The starting design was an 89-residue helical minibinder that laid its second and third helices against a helix-turn-helix XRE-family transcriptional regulator from Termititenax. All structures and outcomes here are computed rather than measured, and real binding may differ.

Target sequence: MLKTKKWDSAEHFRDEAEITDYLEYVFADSDPKLIARAIGDVVRARGMLTAARHTGLTKAGLYRSLSESGDPKLSTITKVADFLGYRMAFLPKTKSGKRRQAKAA

Starting binder: SEIEDLLKDLEELAKKAEKAKKKAEKGEPSEEEVEELVKEFEEIDAEVLKAQKENKDPDKEEKKIEIKALYLKLVIQFILEELLEAAAQ

Predicted starting complex, target first:
């Protein structure tokens, strides 16, 4: 019987600049499921208990929102962004949207 | 470079995973095919982590390659999780 495993990138991040670069790379792709999982990886890297305390969410609720659904509520995203030290913004697409991906690569 | 070789391995695995996803949309792949992909992924992932831990001060090019490798890891694991759920029925 096949058994699912939880794979994440939490152990790969050595500093906050790497976390920011990772999120920017993933967010350039508009797939919300990939975005949600990437945020989950970062939250685990920063500490799930600490994230729960700052957001007022349970650890289980954070896991479900960021790991299993792939479509967390906007309220969850705004609270997590605040915890991570980011503010949410709309950025206009540039004429070189693919250039942003190439620059990150 | 170790990380460049591992990125190439991840690119190839991503192609295999996408091919398996297309088979799943037609009622295949087999559990054995999915298990082989998972084993390959776990082996590459372990090597990526080891390479990063051995290179504590990567330069700019190495960091770019690492970020791309982590992105491919994310894509592959998403596909494999879908395949594992489908096979577990």

Binder helix 2 followed the target's N-terminal stretch from L2 past W7 to H12 and R14. Helix 3 covered target Y22, Y25, V26 and L34, formed salt bridges with target R14 and R37, and also packed against target W7. Each step mutated the template, the best design up to that point.

## Step 1: K68→F + L74→T

The first variant, K68→F + L74→T, was predicted to bind about as tightly as the template, which was retained. The smaller T74 exchanged packing on target V26, L34 and R37 for a hydrogen bond to target Y22, and the pose shifted. F68 rested against target Y25, Q101 and A102, possibly compensating.

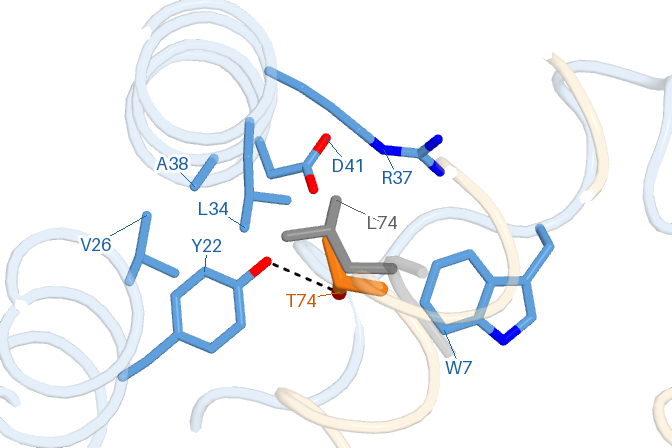
L74→T near target Y22, L34 and R37, with the old side chain gray, the new one orange and target residues blue. Throughout, dashed lines are the polar contacts of just the one model drawn; the text counts only contacts that most of the models share.

## Step 2: K64→Q

The model suggested that K64→Q left affinity about where it was. The lysine had no stable partner and the glutamine only grazed target Q101, so little seemed to depend on this position.

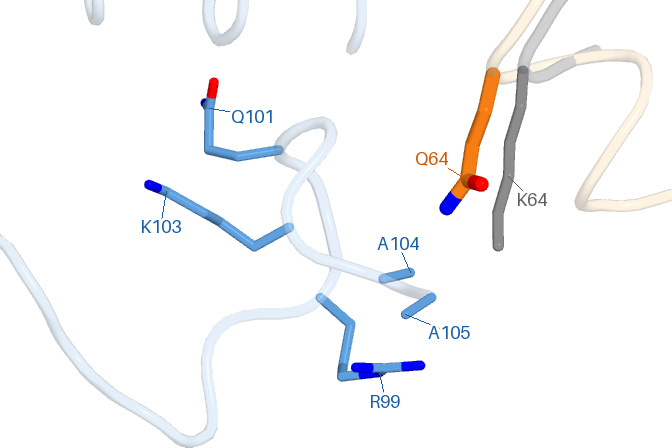
K64→Q beside target R99, Q101 and K103.

## Step 3: F78→W + L84→S

Against the template, F78→W + L84→S lost on predicted binding and was discarded. W78 kept target K33 and L34 and added R37, while S84 released target L2. Either the bulkier ring or the missing hydrophobic contact could have been responsible.

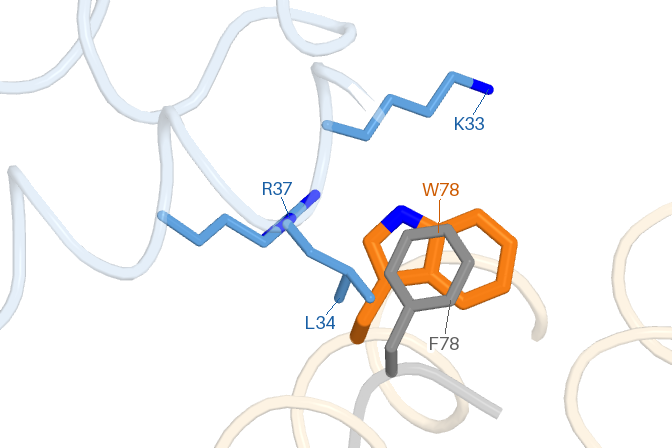
F78→W beside target K33, L34 and R37.

## Step 4: L70→F

L70→F gave a binder expected to be about as tight as the template. Like the leucine, the ring lay against target H12 and Y22, suggesting room for a larger hydrophobic group but no reward for it.

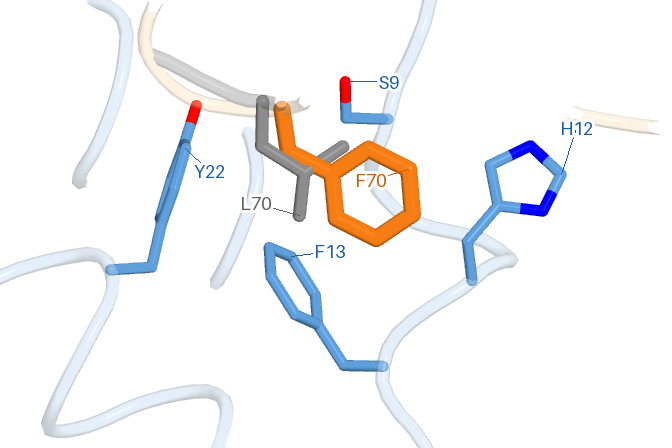
L70→F among target H12, F13 and Y22.

## Step 5: F41→H + Y71→S

According to the model, F41→H + Y71→S left affinity far lower than before. H41 lost the packing on target W7, and S71 touched target Y22 where the tyrosine had packed against Y25 and hydrogen-bonded to D29. The pose shifted, and binder V38 and E42 also left target W7. One or both original rings probably helped seat the helices.

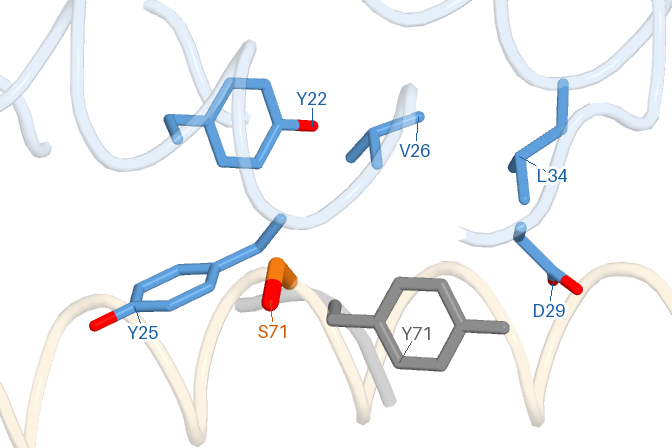
Y71→S near target Y22, Y25 and D29.

## Step 6: I67→N

I67→N fell behind the template in computed binding. The isoleucine had spanned target D21, Y22 and Y25, whereas the asparagine engaged only D21. Its new hydrogen bond there apparently could not replace nonpolar contact with the tyrosine rings.

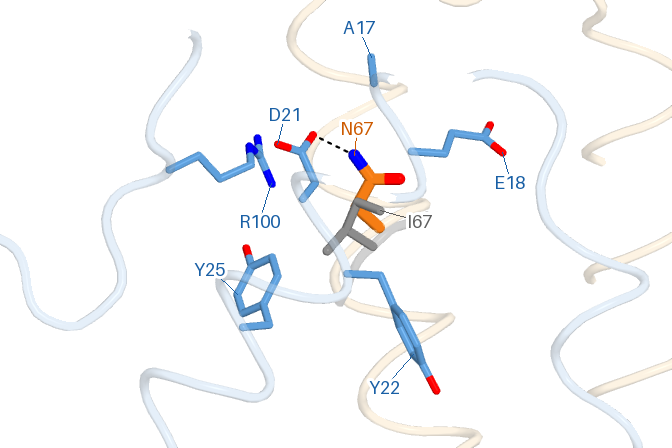
I67→N facing target D21, Y22 and Y25.

## Step 7: E66→K + L70→T

E66→K + L70→T produced a binder predicted to be looser than the template. Reversing the charge at binder position 66 traded a salt bridge with target R14 for one with target E18. T70 kept target Y22 but moved from H12 to F13. Helix 2 also lost contacts around target H12, which may explain the decline.

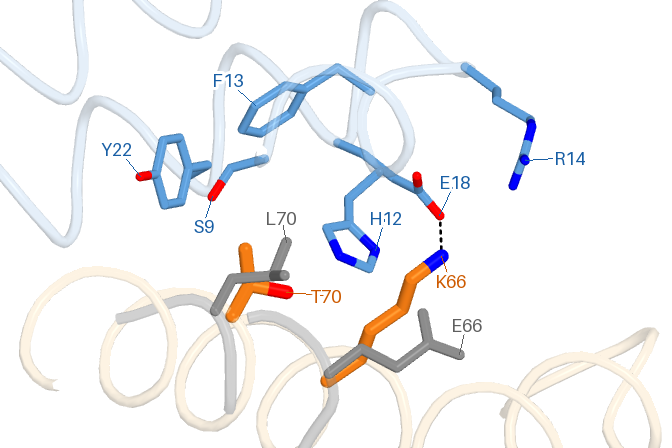
E66→K + L70→T near target H12, R14, E18 and Y22.

## Step 8: I67→R + L74→D

The model put affinity far lower after I67→R + L74→D. R67 kept only target D21. D74 gained a salt bridge to target R37 and a hydrogen bond to Y22, but left target V26 and L34 and sat near the like-charged D41. Charged groups probably suited this largely hydrophobic patch poorly, although neither mutation was tested alone.

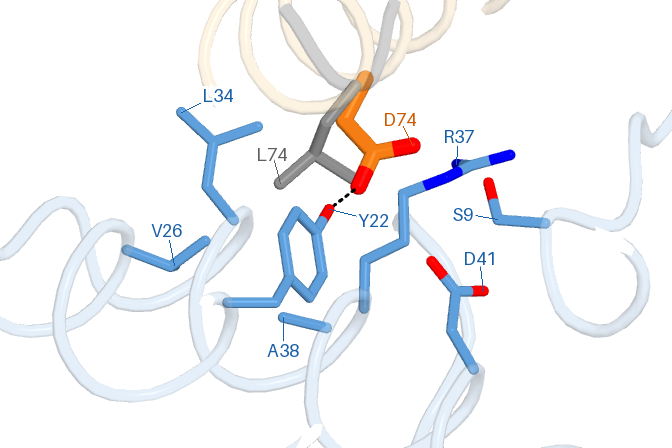
L74→D among target Y22, L34, R37 and D41.

## Step 9: E35→M + Q52→N

Against the template, E35→M + Q52→N roughly tied on predicted binding. M35 lost contact with target L2. N52 still hydrogen-bonded to the target's H12 backbone and R14, so the shorter amide seemed to do much of the glutamine's work.

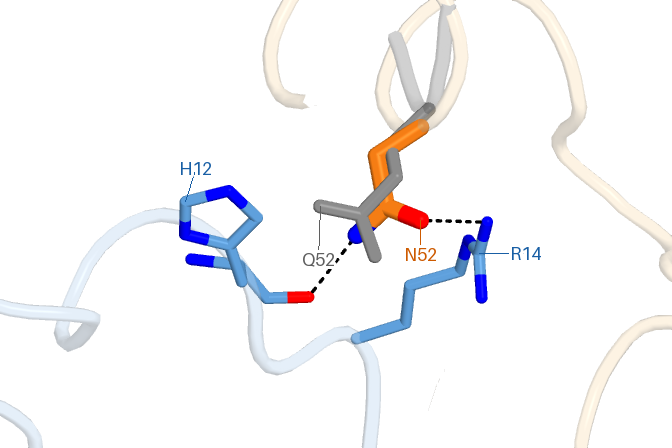
Q52→N beside target H12 and R14.

## Step 10: L80→M

With L80→M, the binder was modelled as about equally tight. Methionine, similarly nonpolar, simply took over the leucine's contact with target W7.

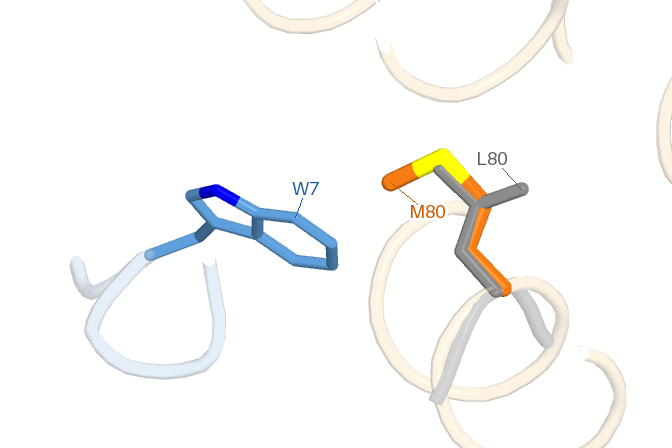
L80→M against target W7.

## Step 11: E42→Y

The model indicated that E42→Y left affinity essentially unchanged. The glutamate's salt bridge to target K5 and hydrogen bond to W7 gave way to packing on target T4 and K5. In the shifted pose, target W7 lost binder V38 and F41 but gained binder L70, perhaps offsetting the losses.

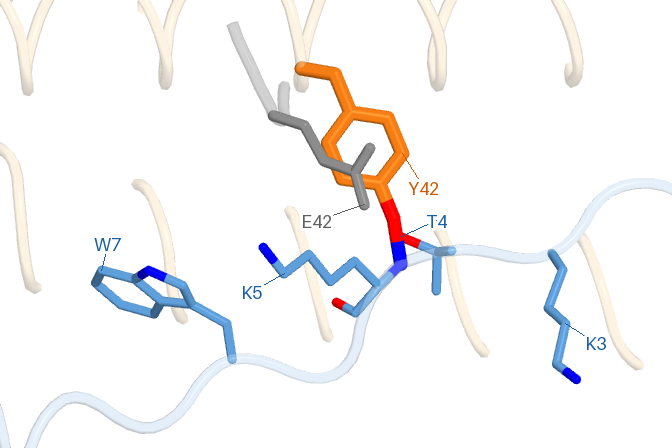
E42→Y near target T4, K5 and W7.

## Step 12: E66→S + E81→M

E66→S + E81→M finished about level with the template in computed binding. The salt bridges to target R14 and R37 disappeared, with S66 hydrogen-bonding to R14 and M81 moving from target W7 to T4 and E68. Those bridges appeared replaceable, perhaps partly because S66 also removed a repulsion from target E18.

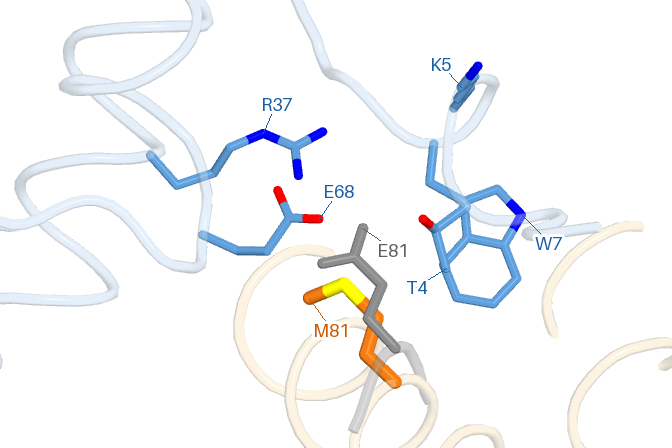
E81→M among target T4, W7, R37 and E68.

## Step 13: F78→M

F78→M yielded a binder predicted to be tighter, which became the template. M78 kept target K33 and L34 and added R37, while binder Y71 gained target V26. Tryptophan had reached target R37 too, in step 3, so the advantage may lie in how a flexible, unbranched chain fits this surface.

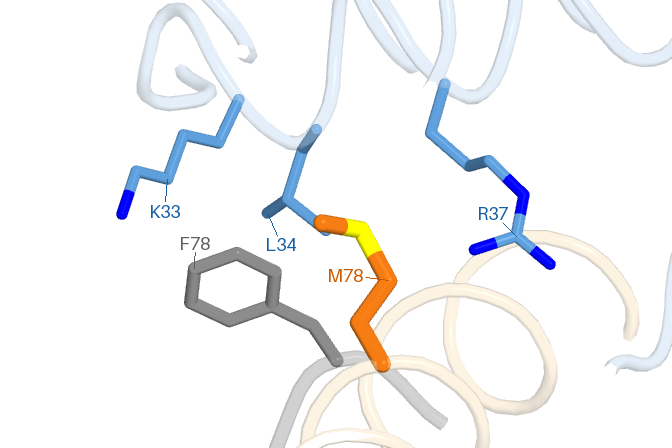
F78→M against target K33, L34 and R37.

## Step 14: I67→M + K68→L

The model suggested that I67→M + K68→L left affinity near that of the new template. M67 extended the isoleucine's contacts to target F13 and E18, and L68 stayed on target Y25. Binder E31, V34 and E35 meanwhile released target L2, possibly cancelling any gain.

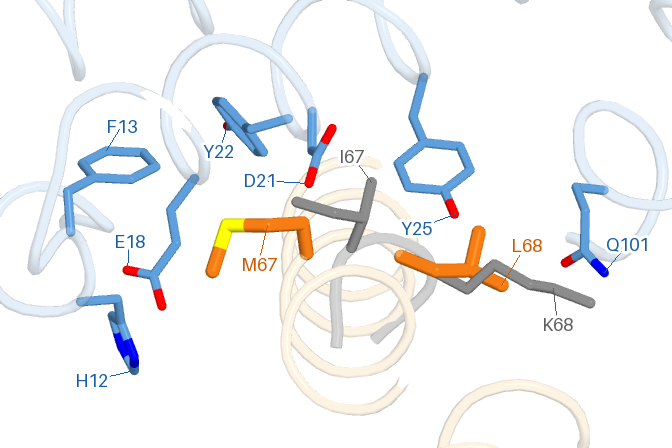
I67→M + K68→L near target F13, E18, Y22 and Y25.

## Step 15: Q52→K + K73→L

Against the template, Q52→K + K73→L won on predicted binding, and both mutations were carried forward. K52 preserved the hydrogen bond to the target's H12 backbone and added a salt bridge to target E18, despite the positive R14 nearby. L73 gave up a hydrogen bond to the target's D8 backbone and only brushed H12. The new bridge is a plausible cause, but the two contributions were not separated.

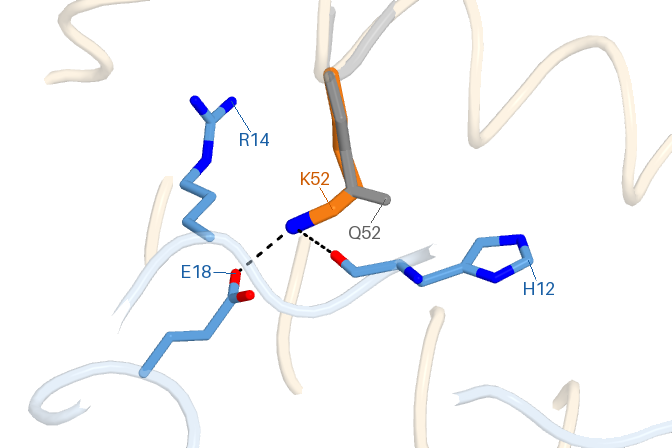
Q52→K among target H12, R14 and E18.

## Step 16: V38→M + K52→R

V38→M + K52→R gave a binder expected to be looser, and the template stood. R52 kept the bridge to target E18 but no longer packed against H12 and R14. M38 left target W7, and binder E42 lost target K5 and W7. Poorer fit at either site could account for the result.

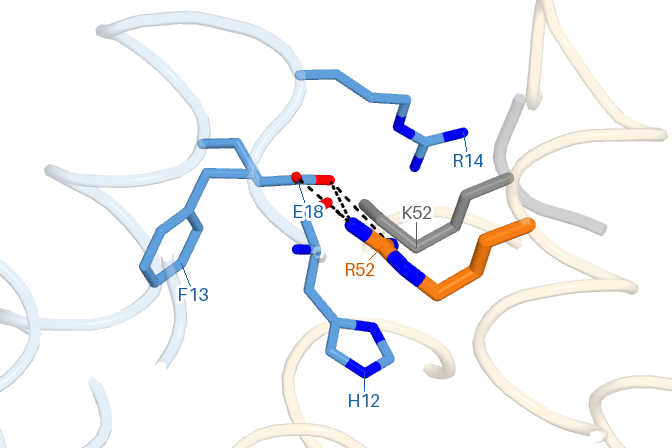
K52→R near target H12, R14 and E18.

## Step 17: A20→V + N55→I

Modelled affinity stayed about the same after A20→V + N55→I. Binder position 20, on helix 1, had no lasting target contact either way. Loop position 55 bonded to target R14 through its backbone, which isoleucine could also offer.

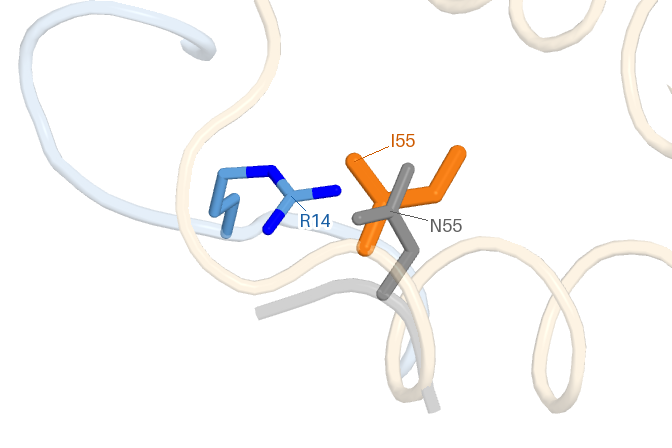
N55→I beside target R14.

## Step 18: E31→D

E31→D roughly tied with the template on predicted binding and was not kept. The shorter acid still lay against target L2, preserving both charge and contact.

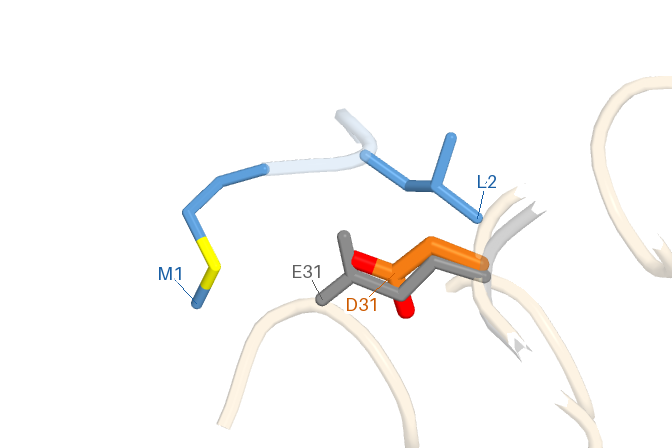
E31→D beside target M1 and L2.

## The final design

The best design was the template from step 15, carrying Q52→K + K73→L + F78→M. It was predicted to bind far better than the starting design, with a confidently modelled interface.

Final binder: SEIEDLLKDLEELAKKAEKAKKKAEKGEPSEEEVEELVKEFEEIDAEVLKAKKENKDPDKEEKKIEIKALYLLLVIQMILEELLEAAAQ

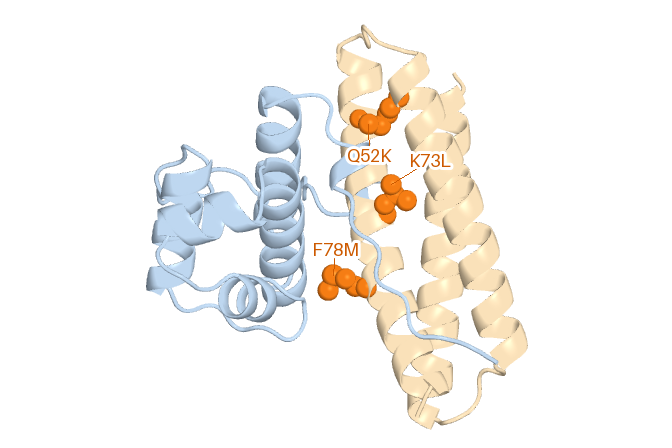
The final complex, with the target pale blue, the binder pale orange and the mutated side chains K52, L73 and M78 as orange spheres.

The predictions favored a largely hydrophobic face on binder helix 3, with I67, L70, Y71, L74 and M78 covering target Y22, Y25, V26, L34 and R37. Single mutations supported a nonpolar chain at 67, leucine or phenylalanine at 70, and methionine over phenylalanine at 78. Binder V38, F41, L80 and L84 supplied nonpolar packing around target W7. At the polar site formed by target H12, R14 and E18, the preferred binder had lysine at 52, accompanied by leucine at 73.

The predictions disfavored trading hydrophobic packing for polar contacts, most clearly at binder position 67. The largest losses came from charging 67 and 74 together and from replacing F41 and Y71 together. Added salt bridges did not guarantee a gain, and the one in step 15 came with an improvement while the hydrophobic face remained intact.